# A nanobody against the antitoxin RelB, step by step

The starting design is a 125-residue nanobody that sits across a helix and a neighbouring strand of its target, the addiction module antitoxin RelB from Bacteria candidate phyla. All structures and binding effects described here come from computer prediction, not from experiments.

Target sequence: MKYAIRYSTLIDWKRFQRIPRADQKRIKHAIEEKLTVSPEIFGKPLRQSLFGCRSLRVGEYRVIFKISGRMVDILLFGHRSVVYDTAKKILG

Starting design: QVQLQESGGGLVQPGSSLRLSCAASGFTFSDYSMHWVRQAPGKGPEWVSIIMSYTGSTNYATSVKGRFSISRDNPSKTLYLQMNSLRPEDSAVYYCARQSEKYFNPGGLEGLDYRGQGTQVTVSS

Predicted starting complex, target first:
């Protein structure tokens, strides 16, 4: 395992808590399993105002993150229908 | 309140085995990655092993890999460390530790938010 995970202070944990419990676990599982090993493979690069960020797909949900050396900064979680608009508002 | 209580330490000869236990309470045990850390007298803490919360995946310090095995039993809220082929350099106080929700390092000391009082392991001839 080559990467540490840091959860950004930008994360709205109240919104995360409203995600169904099973999906919360799948999201955390995917982060622990994929982003600690190969975040550049499992994370799709984003463009335009989100340049420098990547997106991990977990079912209907997306995890927006950034790689800095051996650190993965988790910036945002959200349903695929709204996550990119939310990310543009918070990160753009 | 988070509580972690280690047990199973003792005085043993080189080549022996020991199994450490850590009883957890005050939090949803199955949601947290758990670690073993050790500290010999006069030295800084040394990370030993992790078991991950959701996958059960494990990782070990190179000094113990192949000899130690971490495991957990979520129903009983118990973390274990099976230590085989013990050496004098394994002598230390062993602590179980919980990974914080805000920072996750699957191979180091950073982001550990609670530990127990520890259990002494002494390996001498």
């Amino acid at each position: 395992m080559k990467y540490a995970i840091r959860y950004s202070t930008l994360i709205d944990w109240k919104r995360f808590q409203r995600i169904p419990r099973a999906d919360q676990k799948r999201i955390k599982h995917a982060i622990e399993e994929k982003l600690t090993v190969s975040p550049e493979i499992f994370g799709k690069p984003l463009r335009q105002s989100l340049f420098g960020c990547r997106s991990l797909r977990v079912g209907e949900y997306r995890v927006i993150f950034k790689i800095s050396g051996r650190m993965v900064d988790i910036l945002l979680f959200g349903h695929r229908s709204v996550v990119y608009d939310t990310a543009k508002k918070i990160l753009g | 309140q988070v509580q972690l209580q280690e047990s199973g330490g003792g005085l043993v000869q080189p080549g022996s085995s020991l199994r450490l236990s850590c009883a957890a309470s005050g939090f949803t045990f199955s949601d947290y990655s758990m670690h073993w850390v050790r500290q010999a007298p006069g030295k800084g803490p040394e990370w030993v092993s992790i078991i991950m919360s959701y996958t059960g995946s494990t990782n070990y310090a190179t000094s113990v890999k192949g000899r130690f095995s971490i495991s957990r039993d979520n129903p009983s809220k118990t973390l274990y460390l099976q230590m085989n082929s013990l050496r004098p350099e394994d002598s230390a106080v062993y602590y179980c530790a919980r990974q914080s929700e805000k920072y996750f390092n699957p191979g180091g000391l950073e982001g550990l938010d609670y530990r127990g009082q520890g259990t002494q392991v002494t390996v001498s001839s």

Numbering runs sequentially along each chain, not by an antibody scheme. The binder's CDR2 loop covers the target helix, with Ser53, Tyr54 and Thr55 gathered near target Glu32, while Asp31 in CDR1 forms a salt bridge with target Arg21. In CDR3, Lys102 and Phe104 make backbone hydrogen bonds to the target strand at Tyr7 and Ile5. Every substitution is made in the binder, starting from the best design so far.

## 1. What does Tyr54Asn do?

Tyr54 lies against Lys25, Lys28, His29 and Glu32 of the target helix.

Result: The variant scores below the starting design and is set aside. It has no reliable predicted pose. Asparagine may be too small to cover the surface under the ring.

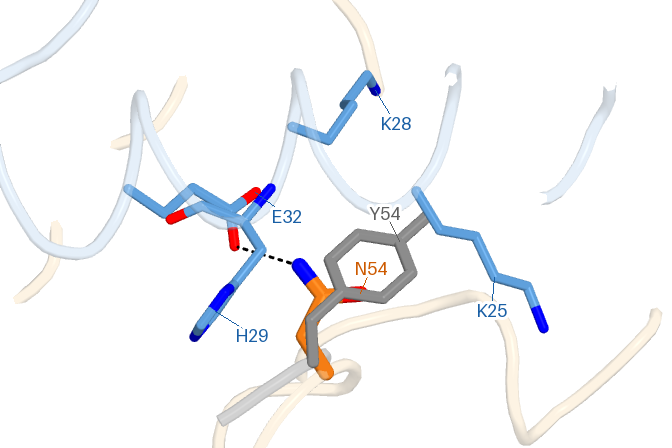
Tyr54Asn beside target Lys25, Lys28, His29 and Glu32, with the old side chain gray, the new one orange and target residues blue. Here and below, any dashes link polar atoms that lie close in one sampled model; a bond that most other predictions lack is treated as absent in the text.

## 2. How does Phe104Ile fare?

Phe104 bonds to the backbone of target Ile5 and rests against Ile5, Glu32 and Thr36.

Result: The substitution is predicted to be highly advantageous and is carried forward. Ile104 keeps only the Ile5 interactions, but binder Met52, Asn59 and Pro106 gain contacts with target Glu32, Met1 and Tyr3, respectively. A more compact hydrophobic side chain may let the surrounding loops settle closer.

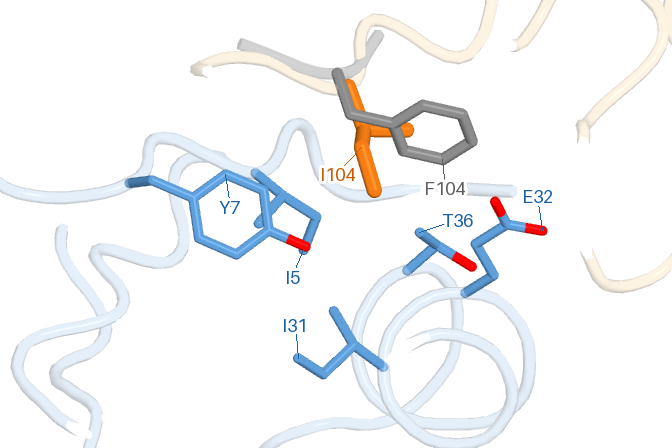
Phe104Ile among target Ile5, Tyr7, Ile31, Glu32 and Thr36.

## 3. What happens with Tyr103Thr?

Tyr103 leans on target Arg6 and Met71.

Result: The change is predicted to be tolerated, scoring about level with the best design so far, and is not adopted. Thr103 only grazes target Ile5, Arg6 and Tyr7, suggesting that the ring's packing is dispensable here.

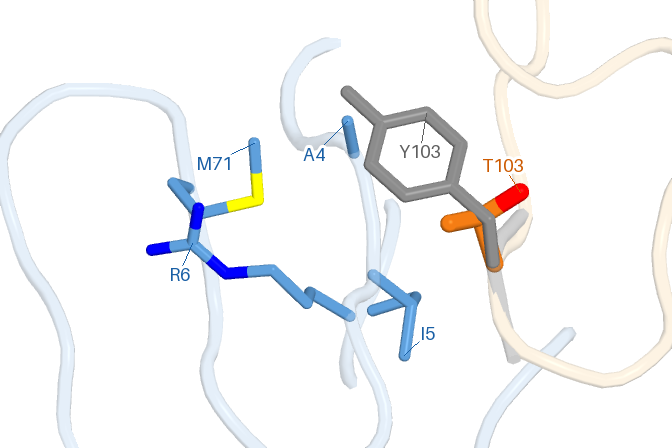
Tyr103Thr near target Ala4, Ile5, Arg6 and Met71.

## 4. What do Tyr54Ile and Ile104Phe do together?

Tyr54 covers the target helix, its backbone now bonded to Glu32, while Ile104 contacts target Ile5.

Result: The pair scores far below the best design so far and is dropped. Its placement is uncertain. Undoing the gain from step 2 probably contributes, and losing the tyrosine may add to the cost.

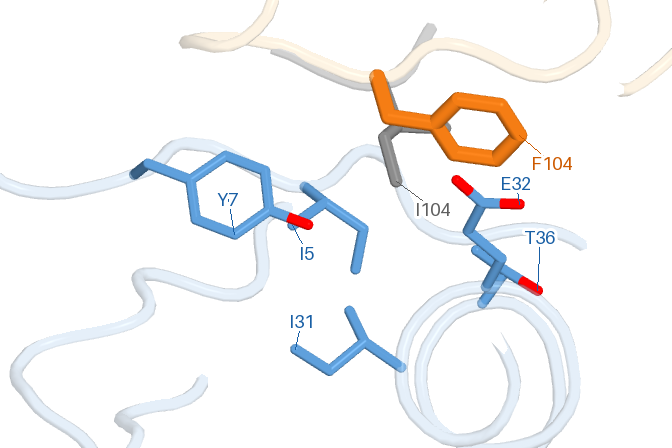
Ile104Phe with target Ile5, Glu32 and Thr36.

## 5. What follows from Asp31Lys and Tyr54Ser?

Asp31 pairs with target Arg21, and Tyr54 spans the helix from target Lys25 to Glu32.

Result: This combination is predicted to be severely damaging and is not kept. The salt bridge disappears, Ser54 misses target Lys25 and Lys28, and binder Met52 and Asn59 lose target Met1. Both a positive charge near arginine and reduced packing could be responsible.

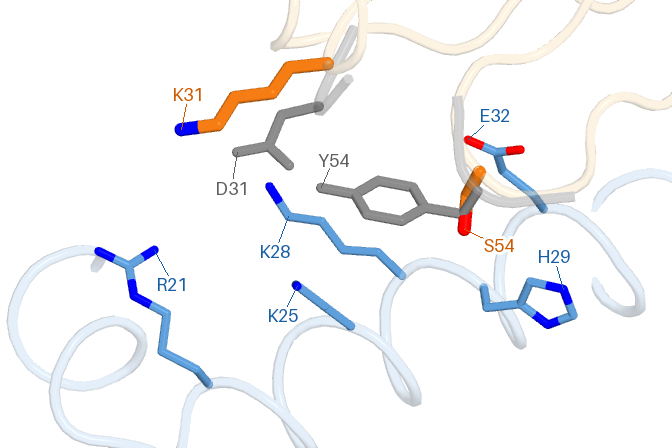
Tyr54Ser and Asp31Lys beside target Arg21, Lys25, Lys28, His29 and Glu32.

## 6. How do Tyr54Trp and Pro106Trp fare?

Tyr54 rests on the target helix, while Pro106 nestles against target Met1, Tyr3 and Ala4.

Result: The variant scores far below the best design so far, which stands. Trp54 retains the helix contacts and adds a backbone hydrogen bond to target His29. Trp106 trades proline's partners for target Lys2, and binder Met52 and Asn59 lose target Met1. Disruption at the target's N-terminus is a plausible cause, though neither substitution is isolated.

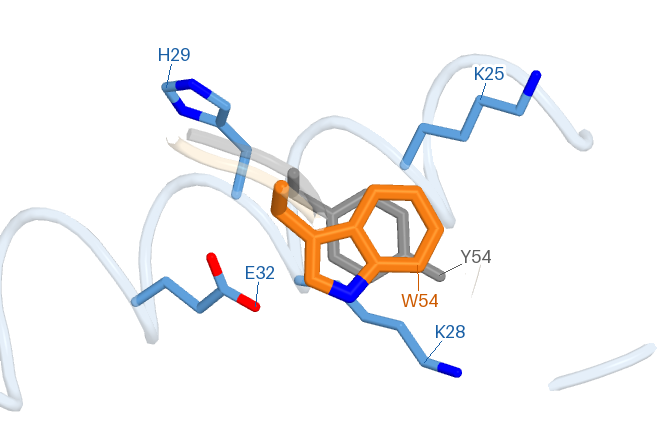
Tyr54Trp against target Lys25, Lys28, His29 and Glu32.

## 7. What about Tyr54Met with Ile104Val?

Tyr54 reaches along the helix to target Lys25, and Ile104 sits on target Ile5.

Result: Together they are predicted to be damaging and are discarded. Met54 loses Lys25 but holds the other helix contacts, while Val104 keeps target Ile5 and adds Glu32. A flexible chain may cover the helix less well than a flat ring.

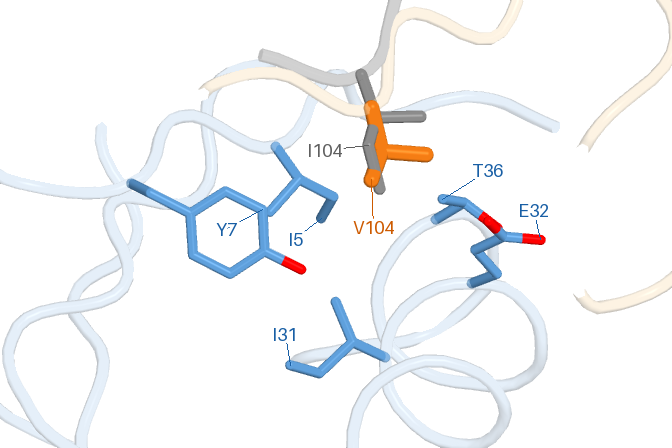
Ile104Val near target Ile5, Tyr7 and Glu32.

## 8. What do Thr55Ser and Ile104Val change?

Thr55 touches target His29, Glu32 and Glu33 and hydrogen-bonds to Glu32. Ile104 contacts target Ile5.

Result: The pair is predicted to be tolerated, with no clear gain, so the best design so far stays. Ser55 packs only against His29 but keeps the hydrogen bonds, and Val104 again reaches target Ile5 and Glu32. Valine seems acceptable, which points toward Met54 as the liability in step 7.

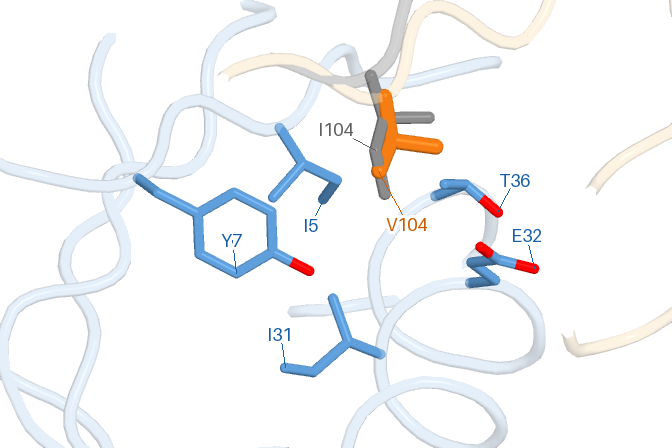
Ile104Val among target Ile5, Ile31, Glu32 and Thr36.

## 9. What happens with Ser53Asn and Ile104Gly?

Ser53 hydrogen-bonds to target Glu32, and Ile104 meets target Ile5 through packing and a backbone bond.

Result: This variant scores far below the best design so far and is dropped. No dependable pose emerges. Glycine could loosen the strand pairing, and asparagine could crowd CDR2.

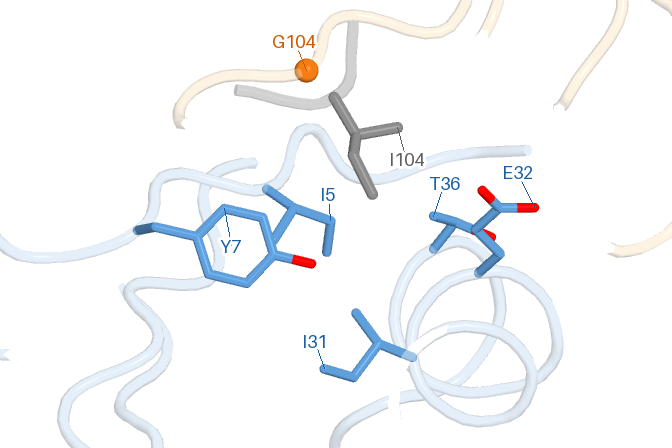
Ile104Gly, laid onto the earlier design's pose, near target Ile5, Glu32 and Thr36.

## 10. How do Tyr54Trp and Pro106Phe compare?

Tyr54 lines the target helix, and Pro106 contacts target Met1, Tyr3 and Ala4.

Result: The pair is predicted to be strongly damaging and is left behind. The binder cannot be placed with confidence. As in step 6, a bulky replacement for proline may distort CDR3, but both variants also carry Trp54.

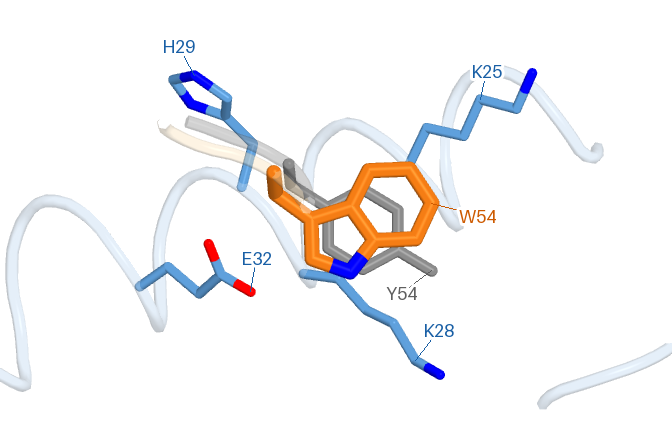
Tyr54Trp beside target Lys25, Lys28, His29 and Glu32.

## 11. What does Tyr54Ser do alone?

Tyr54 lies across target Lys25, Lys28, His29 and Glu32.

Result: Serine scores far below tyrosine, which stays. Ser54 gains a hydrogen bond to the backbone of target His29 but loses Lys25. A small polar group apparently cannot replace a broad ring lying against the hydrocarbon stems of lysines.

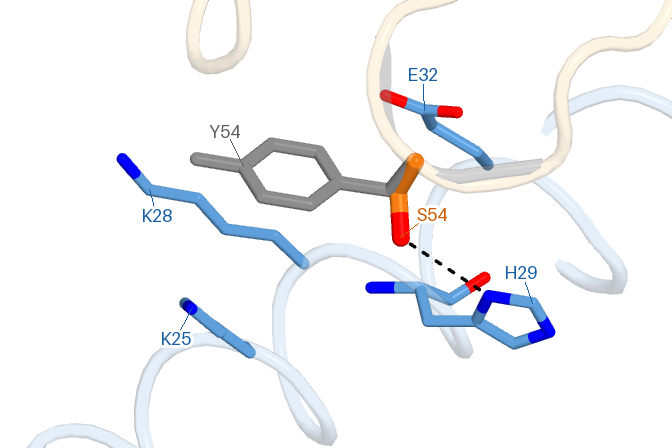
Tyr54Ser with target Lys25, Lys28, His29 and Glu32.

## 12. What comes of Ser53Gly with Thr55Ser?

Ser53 and Thr55 both hydrogen-bond to target Glu32, and Thr55 also packs against target His29, Glu32 and Glu33.

Result: The pair scores above the best design so far and replaces it. Both side-chain hydrogen bonds go, as does the contact between binder Asn59 and target Met1, while Ser55 preserves the packing and a backbone bond to Glu32. These contacts do not explain the gain; smaller residues may ease the CDR2 turn.

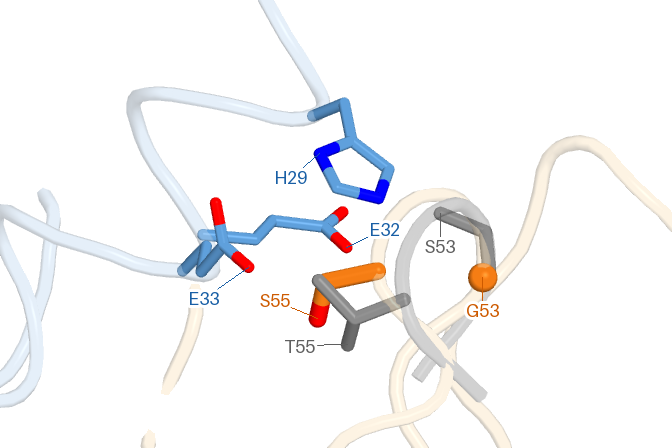
Thr55Ser and Ser53Gly beside target His29, Glu32 and Glu33.

## 13. What do Gln99Asn and Glu101Leu do?

Gln99 has no consistent contact with the target, and Glu101 only brushes target Tyr7.

Result: The combination is predicted to be advantageous, and both substitutions are carried forward. The new residues remain just as peripheral. Binder Tyr103 gains target Ala4, while Ile104 loses its packing against target Ile5 but keeps the backbone bond. An indirect effect on CDR3 shape is possible, though the contacts offer no clear explanation.

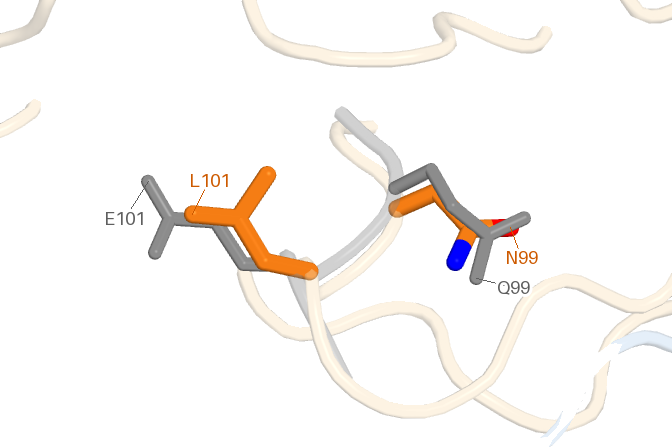
Glu101Leu and Gln99Asn, with no target residue close enough to be drawn.

## 14. How do Asp31Pro and Tyr103Trp fare?

Asp31 forms the salt bridge to target Arg21, and Tyr103 now rests on target Ala4, Arg6 and Met71.

Result: Scoring far below the best design so far, the variant is rejected. Its pose is unresolved. Proline cannot form the salt bridge and tryptophan may be too bulky, but their effects cannot be separated.

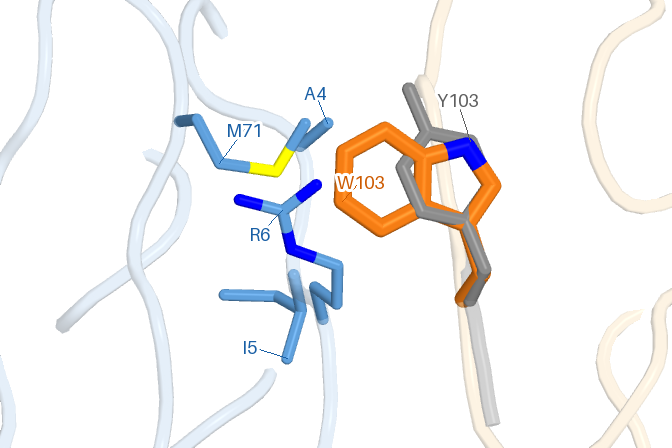
Tyr103Trp, laid onto the earlier design's pose, near target Ala4, Ile5, Arg6 and Met71.

## 15. What happens with Ile104Gln?

Ile104 is joined to target Ile5 by a backbone hydrogen bond.

Result: Glutamine is predicted to be severely damaging, so isoleucine remains. The binder shifts, leaving Gln104 without a stable partner. Binder Ser57 and Pro106 lose target Met1, and Tyr103 loses target Arg6. A polar amide probably fits poorly where compact hydrophobic residues do well.

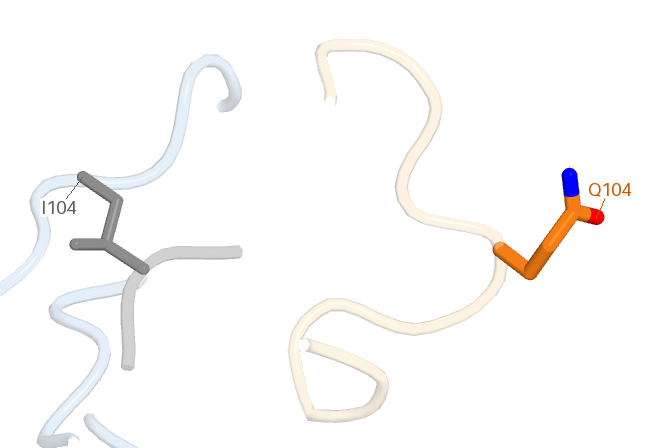
Ile104Gln, with the old binder laid onto the new pose and no target residue close enough to be drawn.

## 16. What about Tyr54Ile with Lys102Leu?

Tyr54 covers the target helix, and Lys102 pairs with the backbone of target Tyr7.

Result: The variant scores below the best design so far and is not kept. Leu102 holds the backbone bond and adds packing against target Tyr7 and Trp13. However, Ile54 misses target Lys25, and binder Ser57 and Tyr103 lose target Met1 and Ala4, respectively. Those losses may outweigh the new hydrophobic contacts.

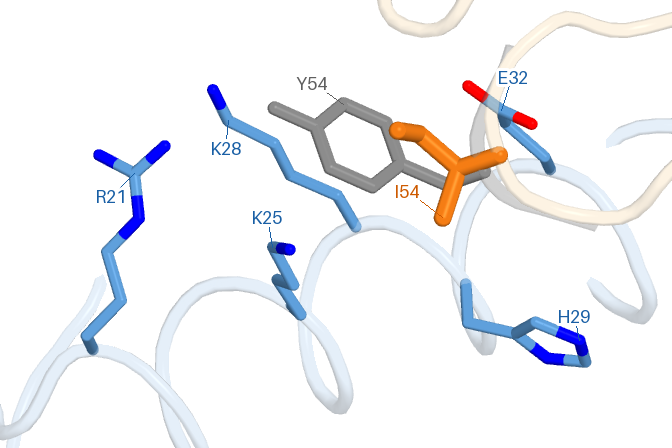
Tyr54Ile near target Arg21, Lys25, Lys28, His29 and Glu32.

## 17. What do Met52Arg and Tyr54Trp change?

Met52 touches target Met1 and Glu32, close to where Tyr54 lies on the helix.

Result: These substitutions are predicted to be highly damaging together and are dropped. There is no trustworthy pose to inspect. Although arginine could in principle pair with Glu32, its size and charge may not suit the space beside Met1.

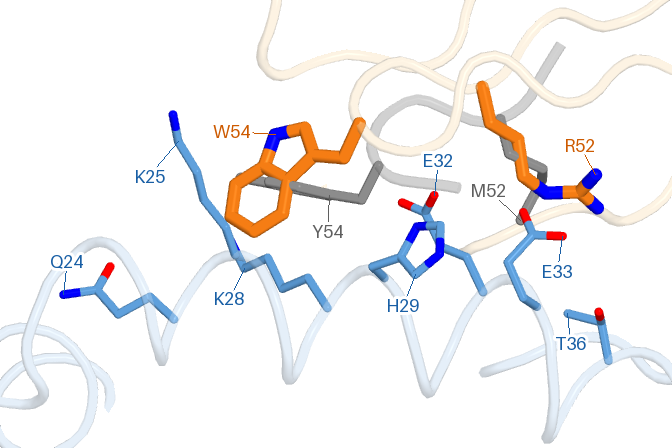
Tyr54Trp and Met52Arg beside target Lys25, Lys28, His29, Glu32 and Thr36.

## 18. How do Leu101Ile and Tyr103Ile compare?

Leu101 skims target Tyr7, while Tyr103 contacts target Ala4, Arg6 and Met71.

Result: The pair scores far below the best design so far, which is retained. Ile101 still only skims Tyr7, and Ile103 keeps just Arg6. Since threonine was tolerated at 103 in an earlier design, lost packing alone is an unconvincing explanation. Two isoleucines, each branching close to the backbone, might strain the loop.

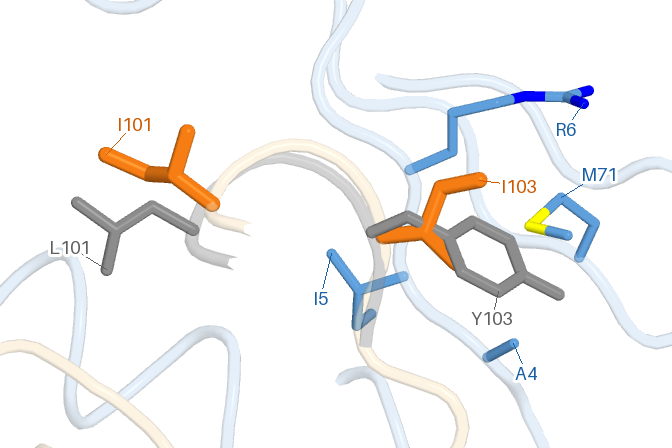
Tyr103Ile and Leu101Ile with target Ala4, Ile5, Arg6 and Met71.

## 19. What does Gly53Asn do?

Gly53 makes only glancing contact with target Glu32.

Result: Asparagine is predicted to be strongly damaging, and glycine stays. Asn53 hardly engages Glu32 either, but the contacts around it rearrange. Binder Met52, Ser57 and Pro106 all lose target Met1, while Met52 gains target Thr36, Asn59 reaches target Lys2, and Ser55 adds a hydrogen bond to Glu32. The larger residue may disturb the seat that the loops make for Met1.

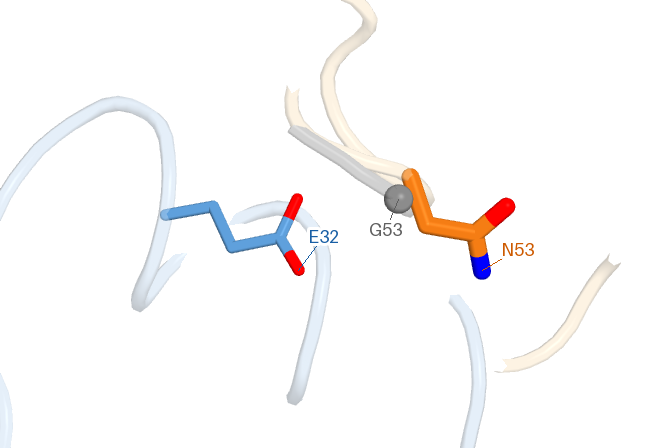
Gly53Asn beside target Glu32.

## The final design and what this target wants

The best design overall comes from step 13 and scores far above the start, with a confidently predicted interface. It carries Ser53Gly, Thr55Ser, Gln99Asn, Glu101Leu and Phe104Ile.

Final design: QVQLQESGGGLVQPGSSLRLSCAASGFTFSDYSMHWVRQAPGKGPEWVSIIMGYSGSTNYATSVKGRFSISRDNPSKTLYLQMNSLRPEDSAVYYCARNSLKYINPGGLEGLDYRGQGTQVTVSS

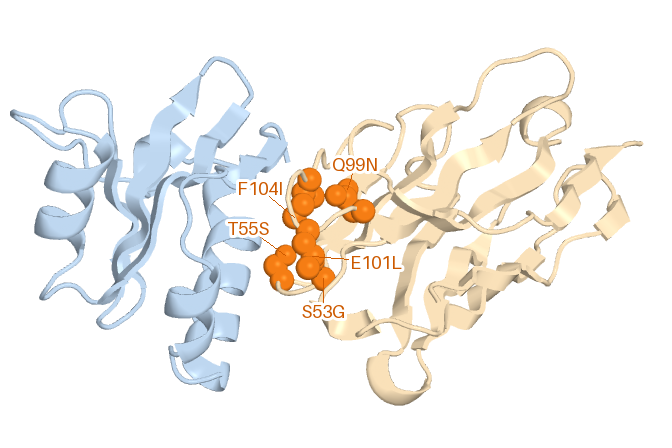
The whole final complex, with the target pale blue, the binder pale orange and side chains that differ from the start as orange spheres.

On the target helix, the predictions favor tyrosine at binder position 54, spanning Lys25, Lys28, His29 and Glu32, with small neighbours such as the Gly53 and Ser55 pair. Along the target strand, they favor backbone pairing from binder positions 102 and 104 to Tyr7 and Ile5. Position 104 does best with a compact hydrophobic side chain: isoleucine, or probably valine.

The favored design also keeps binder Asp31 opposite target Arg21, and Met52, Ser57 and Pro106 around target Met1, although none of these was changed alone. Binder Tyr103 covers target Ala4, Arg6 and Met71, but its ring appears less essential. Asn99 and Leu101 help as a pair despite scarcely meeting the target.

The predictions argue against small polar residues at 54, asparagine at 53, and phenylalanine or glutamine at 104. Paired substitutions also suggest caution with aromatics at 106, arginine at 52, other replacements for Tyr54 and removal of Asp31. Overall, modelled binding seems to depend more on side chains that fit, and on preserved backbone pairing, than on extra hydrogen bonds.